Building a nanobody against a Moraxella VapC toxin

Our target today is a type II toxin-antitoxin system VapC family toxin from Moraxella.

Target sequence: MKTPILLDSNIIIYTTNPEYGFLFEKLKPYQLSASKVSVIEVLGFHQLEPIDKTEYELFFNEIQLYDIDDKIIQKATEFRQAKKMSLGDAIILATAVIYQLPLMTRNTKDFEWIDDLTIINPFNVQ
Starting nanobody: QVQLQESGGGLVQPGGSLRLSCAASGSIGSKYYMGWYRQAPGKQREPVAISISEDSADYAEPVKGRFTISRDNAQNKVYLQMNSLKPEDTAVYYCWLRQAGSIPKSWGQGTQVTVSS

In silico complex, binder last:
């Protein structure tokens, strides 16, 4: 049984880039999930080529997606009142906290202020 | 495990045609996607075409109207018909396969296509 994990939007972008092939081994142990805000951030990029959009759509069809519902909105609001952070980051953080998910991100410093949150940077050397 | 074998690369003059072939073998599920990426010298690997099903495909803008991807599910093969080739199409072409419900792509070793006078 695989451990659930929440991906930030940049991790999702890296998964389609062949230069980051090592990510597949890092992701393999996990049941992958994302917030629907990542659907907007990834698929809504104005310079996104149609063939890349197709690949991302297939990826999103294969993972668990969390809605931005009222409890997520309330928690994200609290986080933005507590610390300067982008709307997207606040929603992703709220999702990780509400559903008690480890968060995979390259930018650990933006999220490490939260107690009891497991943060995984797949770019760290071990 | 899935293994991929490309063939059909080579040297061709501008305006010419080539047909690439990729055969998949091993533990292949009932639903999977196949496609092609290419990598020119000094550049990052870029997508060329994706076969979503036998009836559905998508293409990168530089190759639209010139390249056609097709697929034979009975033999687990994908083809790339490349017409009206340009020097800019010179690259190593990589076949890939991704199984539904799986994130990692399987990659072939690549086949060289050179478009030159």
């Amino acid at each position: 049984m695989k451990t659930p994990i929440l991906l930030d939007s940049n991790i999702i972008i890296y998964t389609t880039n062949p230069e980051y092939g090592f990510l597949f081994e890092k992701l393999k142990p996990y049941q992958l999930s994302a917030s629907k805000v990542s659907v907007i951030e990834v698929l809504g990029f104005h310079q996104l080529e149609p063939i890349d959009k197709t690949e991302y759509e297939l990826f999103f069809n294969e993972i668990q997606l969390y809605d931005i519902d009222d409890k997520i909105i309330q928690k994200a609001t609290e986080f933005r009142q507590a610390k300067k952070m982008s709307l997207g980051d606040a929603i992703i953080l709220a999702t990780a906290v509400i559903y008690q998910l480890p968060l995979m991100t390259r930018n650990t410093k933006d999220f490490e202020w939260i107690d009891d949150l497991t943060i995984i940077n797949p770019f760290n050397v071990q | 495990q899935v293994q991929l074998q490309e063939s059909g690369g080579g040297l061709v003059q501008p305006g010419g045609s080539l047909r690439l072939s990729c055969a998949a073998s091993g533990s292949i599920g009932s639903k999977y996607y196949m496609g092609w990426y290419r990598q020119a010298p000094g550049k990052q690997r870029e997508p060329v075409a994706i076969s979503i099903s036998e009836d559905s495909a998508d293409y990168a803008e530089p190759v639209k109207g010139r390249f056609t991807i097709s697929r034979d599910n009975a033999q687990n093969k994908v083809y790339l018909q490349m017409n009206s080739l340009k020097p800019e199409d010179t690259a190593v072409y990589y076949c890939w396969l991704r199984q539904a419900g799986s994130i990692p792509k399987s990659w072939g070793q690549g086949t060289q296509v050179t478009v030159s006078s």

Every structure and every verdict on binding in this talk is computed, judged from modelled complexes and not from experiment. Residues are numbered sequentially along each chain.

The first candidate carries the mutation K105S. K105 sits in CDR3 of the binder, and in the starting design it forms a salt bridge with the target's E55. If K105S goes ahead, the prediction is that the reference will be the better binder of the target. The model no longer places the complex with confidence, so S105 has no contacts we can trust. A likely reason is charge: serine is short and neutral, and cannot replace lysine's attraction to an acidic residue. The starting design remains the reference.

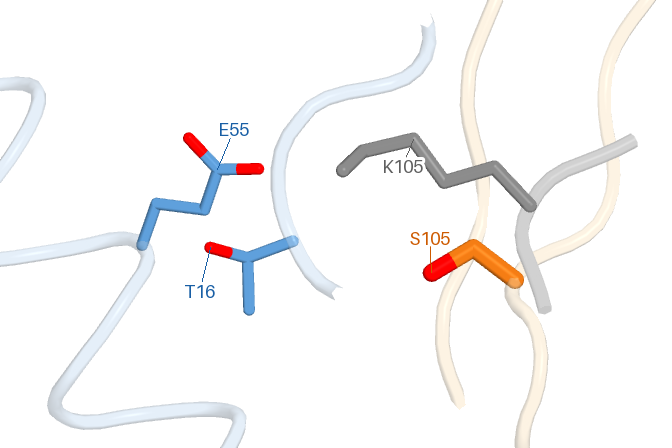
K105S in close-up, with the old side chain gray, the new one orange, and target residues T16 and E55 blue. In every panel, a dashed line is a polar contact in that particular model; the text counts only contacts that most of the models share.

Next, P104Y, one position earlier in CDR3. P104 packs against the target's F24. Let's talk about P104Y: it is predicted to help binding to the target. Y104 still packs on F24 and now reaches K28 too. Elsewhere, the binder's R45 gains a hydrogen bond to the backbone of T16 and a salt bridge with D52, and P47 packs on E49, while I52 and D58 lose their contacts with T54. Tyrosine probably suits this spot because its large aromatic ring offers more surface to F24 than proline does. P104Y is carried forward, and the new reference has Y104.

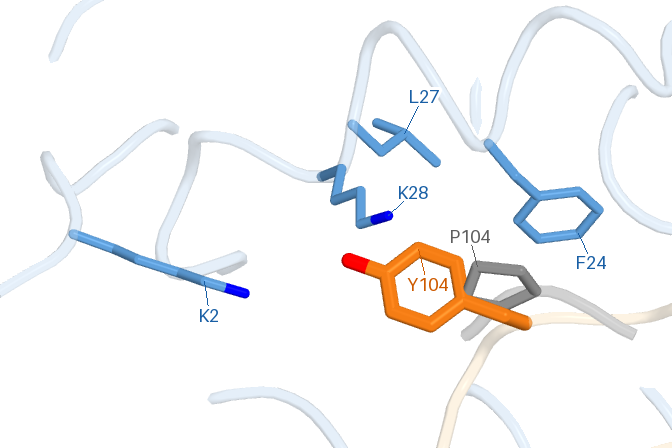
P104Y in close-up, with target residues K2, F24, L27 and K28.

Now to CDR2 and the mutation D58R. In the current reference, D58 makes only slight contact with the target's P50 and I51. D58R likely leaves complex formation unaffected, according to the model. R58 does gain a hydrogen bond to T54, yet that brings no visible benefit. Perhaps one polar contact at this edge is too little to shift the balance. The reference stays as it is.

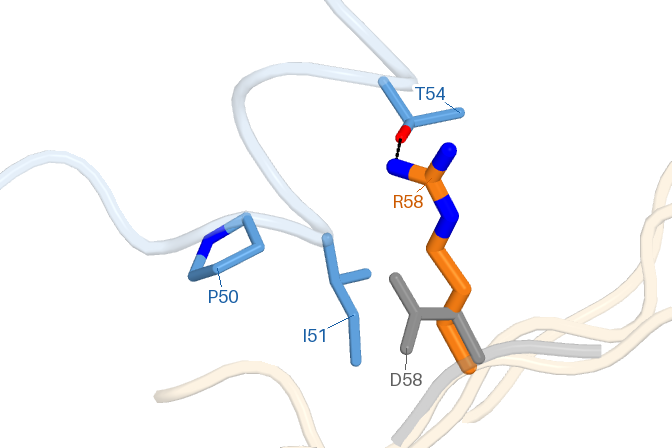
D58R in close-up, with target residues P50, I51 and T54.

The following candidate has G101R, back in CDR3. G101 has no side chain to offer, but its backbone hydrogen-bonds to the target's E62. Computationally, the binder carrying G101R binds unfavorably compared with the reference. The confident pose is lost, so we cannot say what R101 touches. On charge alone, an arginine near E62 might look attractive, so the contacts don't explain this result. G101 stays.

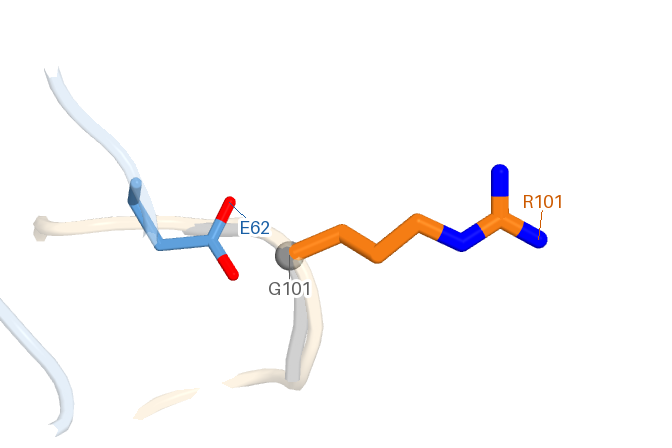
G101R in close-up, with target residue E62.

We return to position 58 with D58Y. The old residue is the same D58, only grazing P50 and I51. It seems, from the prediction, that the D58Y variant binds the target about as strongly as the reference. Y58 packs on T54, and the binder's Q44 now packs on E19, but R45 loses its contacts with T16 and D52. The new packing may simply be offset by those losses. D58 stays in the reference.

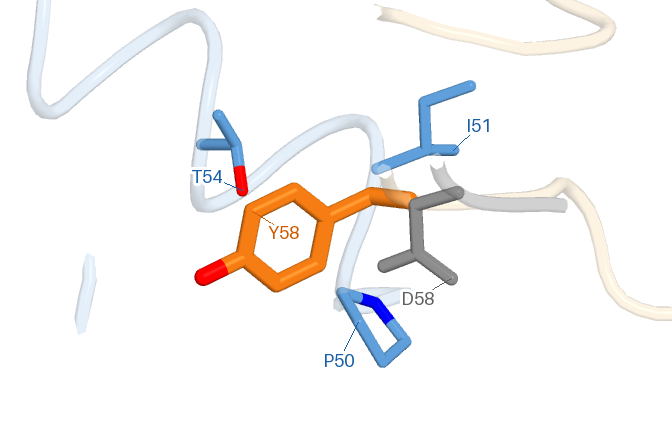
D58Y in close-up, with target residues P50, I51 and T54.

The next mutation is Y104M, which revisits the CDR3 tyrosine packed on F24 and K28. If Y104M goes ahead, the reference is expected to be matched as a binder of the target. M104 packs on the same two residues. Around it, I52 picks up T54 and I103 picks up L27, while R98 loses a hydrogen bond to the backbone of L58 and I103 lets go of E62. Methionine is also large and largely hydrophobic, which probably lets it stand in for the aromatic ring. The reference keeps Y104.

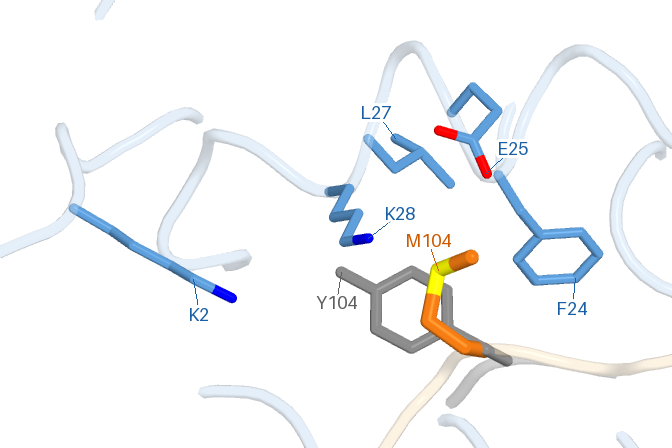
Y104M in close-up, with target residues K2, F24, E25, L27 and K28.

Then comes S102Q, also in CDR3. S102 comes near the target's E62 without making much of a contact. Let's talk about S102Q: in the model, it doesn't change binding to the target. Q102 is just as marginal against E62. Other contacts do move, with Q44 engaging E19 and I50 packing on T54, while R45 loses T16 and D52. A longer polar side chain that finds no partner would be expected to matter little. S102 stays.

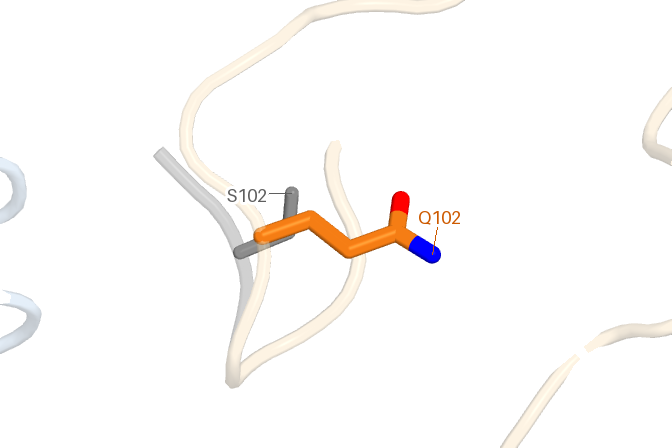
S102Q in close-up, where no target residue is close enough to be drawn.

In CDR1, the candidate is Y33F. Y33 packs on the target's L58, and the mutation removes only its hydroxyl group. Y33F likely disfavors complex formation, by the model's reckoning. There is no confident pose to inspect, so F33 has no reliable contacts. Phenylalanine could still pack on a leucine, so the missing hydroxyl is the natural suspect, though the reference shows no hydrogen bond from Y33 that would confirm it. Y33 stays.

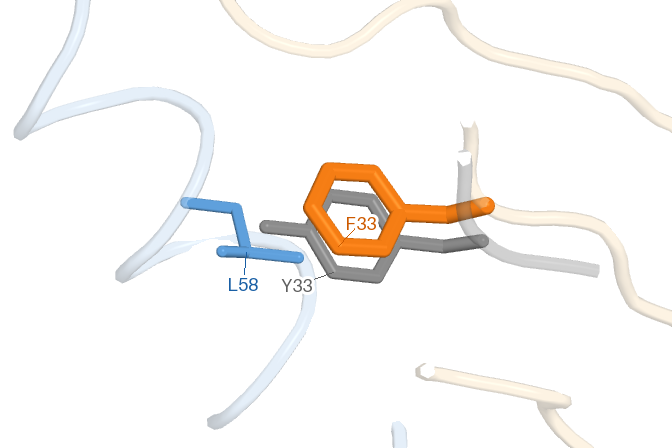
Y33F in close-up, with target residue L58.

Position 58 comes up again, now as D58L, replacing the same lightly engaged aspartate. Computationally, the binder carrying D58L binds comparably to the reference. L58 on the binder touches the target's I51 and T54 only lightly, and the binder's W107 gives up its packing on F24. A hydrophobic side chain that hardly gets buried should bring little gain. The reference still has D58.

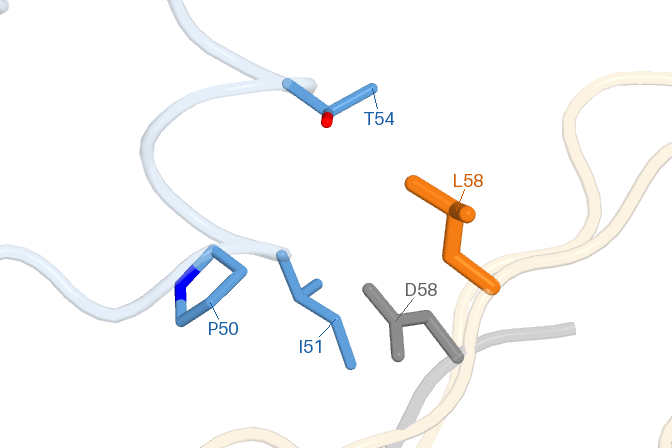
D58L in close-up, with target residues P50, I51 and T54.

G101F puts a large aromatic residue where the glycine's backbone bonds to E62. It seems, from the prediction, that the G101F variant binds the target about as strongly as the reference. F101 keeps that backbone hydrogen bond and adds packing on E62. Y33 now hydrogen-bonds to E62, and I52 and D58 both reach T54, but R45 loses T16 and D52. So size alone doesn't rule out a residue here, perhaps because the backbone contact can survive it. G101 stays.

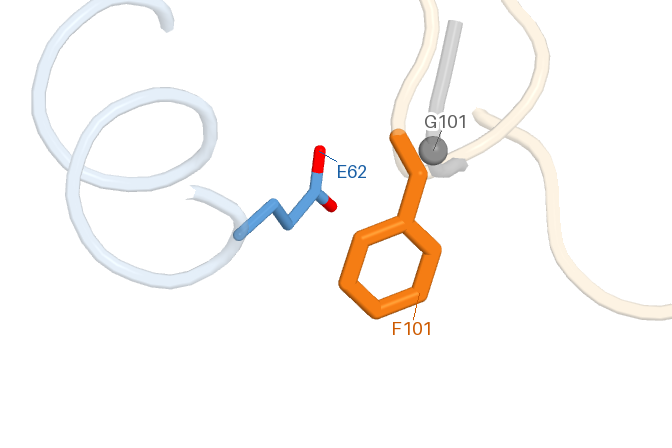
G101F in close-up, with the old binder laid onto the new pose and target residue E62.

K105H tests the CDR3 lysine once more. In the current reference, K105 packs on F24 and forms its salt bridge with E55. If K105H goes ahead, the reference is predicted to be by far the better binder of the target. The confident pose disappears, and with it any readable contact for H105. Histidine is shorter than lysine and mostly uncharged at neutral pH, so a weakened attraction to E55 is a fair inference, in line with K105S. K105 stays.

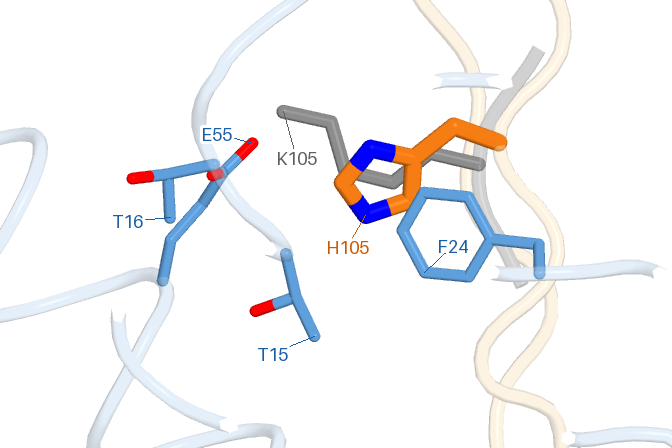
K105H in close-up, with target residues T15, T16, F24 and E55.

The next candidate combines two neighboring CDR2 mutations, A57T and D58E. A57 has no steady contact with the target, and D58 only brushes P50 and I51. Let's talk about A57T with D58E: together they are predicted to help binding to the target. T57 still makes no steady contact, while E58 packs on I51 and hydrogen-bonds to T54. Glutamate's extra length may help it reach both, but the pair was tried together, so neither mutation can claim the credit. Both are carried forward, giving a reference with T57 and E58.

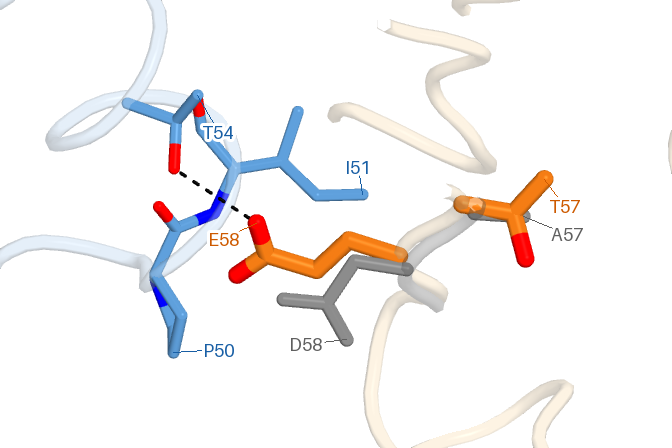
D58E and A57T in close-up, with target residues P50, I51 and T54.

I50K is also in CDR2. I50 packs on the target's I51. I50K likely leaves complex formation unaffected, the model suggests. K50 keeps the packing on I51 and adds a salt bridge with E55, and Y37 gains contacts with T16 and D52. Against that, Y33 loses L58, R45 loses D52 and E58 loses T54. The added charge pairing is plausibly cancelled by these losses. I50 stays.

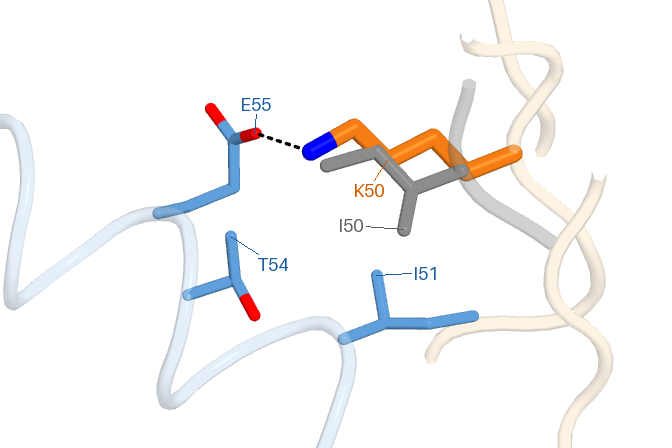
I50K in close-up, with target residues I51, T54 and E55.

Now E58T, starting from the glutamate that packs on I51 and hydrogen-bonds to T54. Computationally, the binder carrying E58T binds favorably compared with the reference. T58 keeps both contacts and adds packing on P50. Nearby, I50 now packs on T54 and E55, and Q44 on P18, while R45 loses T16. Threonine is small, with both a methyl and a hydroxyl group, which may suit a patch that is part greasy and part polar. E58T is carried forward, so the reference now has T57 and T58.

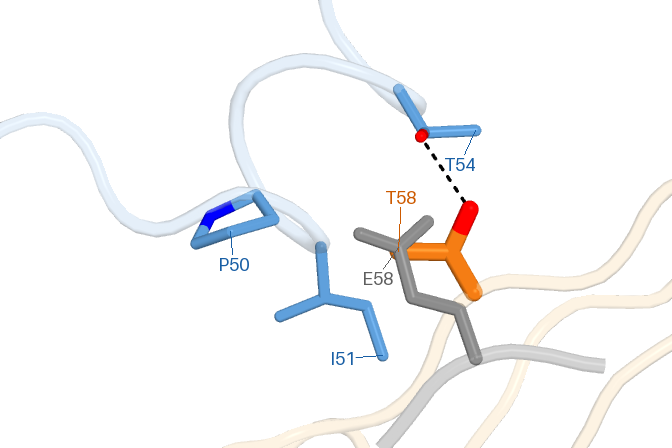
E58T in close-up, with target residues P50, I51 and T54.

The last candidate pairs I50K with Y59L, both in CDR2. I50 now packs on I51, T54 and E55, while Y59 barely meets I51. It seems, from the prediction, that the variant with I50K and Y59L binds the target far less strongly than the reference. No confident pose remains for either new residue. I50K alone made little difference in an earlier reference, so Y59L, the combination or the changed surroundings could be responsible. The contacts can't separate them, and the reference stands.

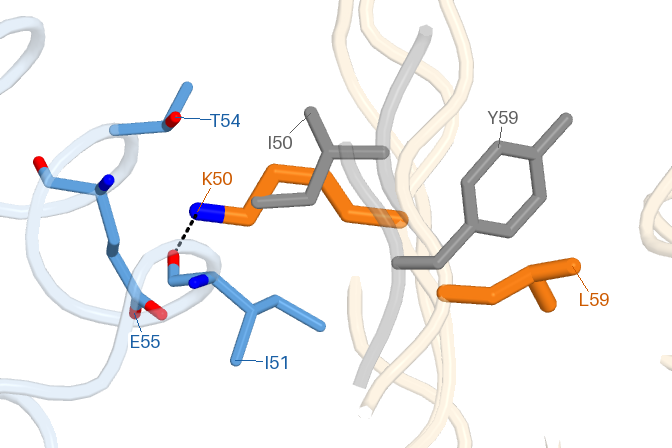
I50K and Y59L in close-up, with target residues I51, T54 and E55.

That leaves the E58T candidate as the best design overall, predicted to bind far better than the starting one. It differs from the start by P104Y, A57T and D58T.

Final nanobody: QVQLQESGGGLVQPGGSLRLSCAASGSIGSKYYMGWYRQAPGKQREPVAISISEDSTTYAEPVKGRFTISRDNAQNKVYLQMNSLKPEDTAVYYCWLRQAGSIYKSWGQGTQVTVSS

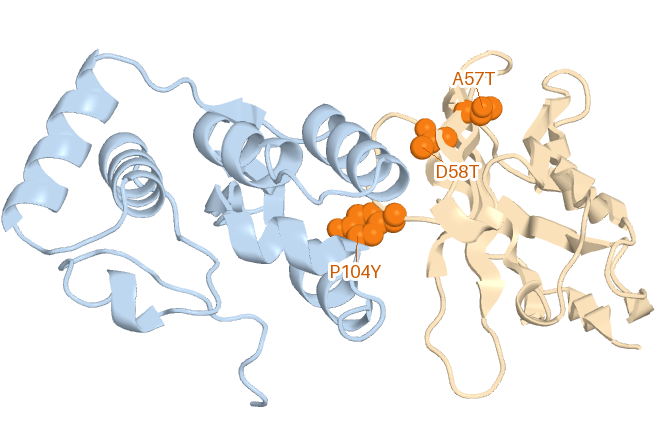
The whole final complex, with the target pale blue, the binder pale orange, and side chains that differ from the start as orange spheres.

So what does this target want from a binder? In CDR3, the predictions favor a long, positively charged side chain at 105 to pair with E55; serine and histidine both fare worse. At 104 they favor a large side chain against F24 and K28, with tyrosine ahead of proline and methionine about equal to tyrosine. At 101, glycine or phenylalanine serves and arginine is best avoided, for reasons that remain unclear. In CDR1, keep Y33 with its hydroxyl. In CDR2, position 58 favors a small side chain that can both pack on P50 and I51 and hydrogen-bond to T54. Threonine does this best so far; arginine, tyrosine and leucine brought no gain over aspartate. The share owed to T57 is unknown. I50 packs well as it is, and changing it together with Y59 looks risky. Finally, R98 and I103 also make contacts in the final model, with R98 pairing with E62 and I103 packing on F24 and F59, but neither was varied, so their importance is only suggested.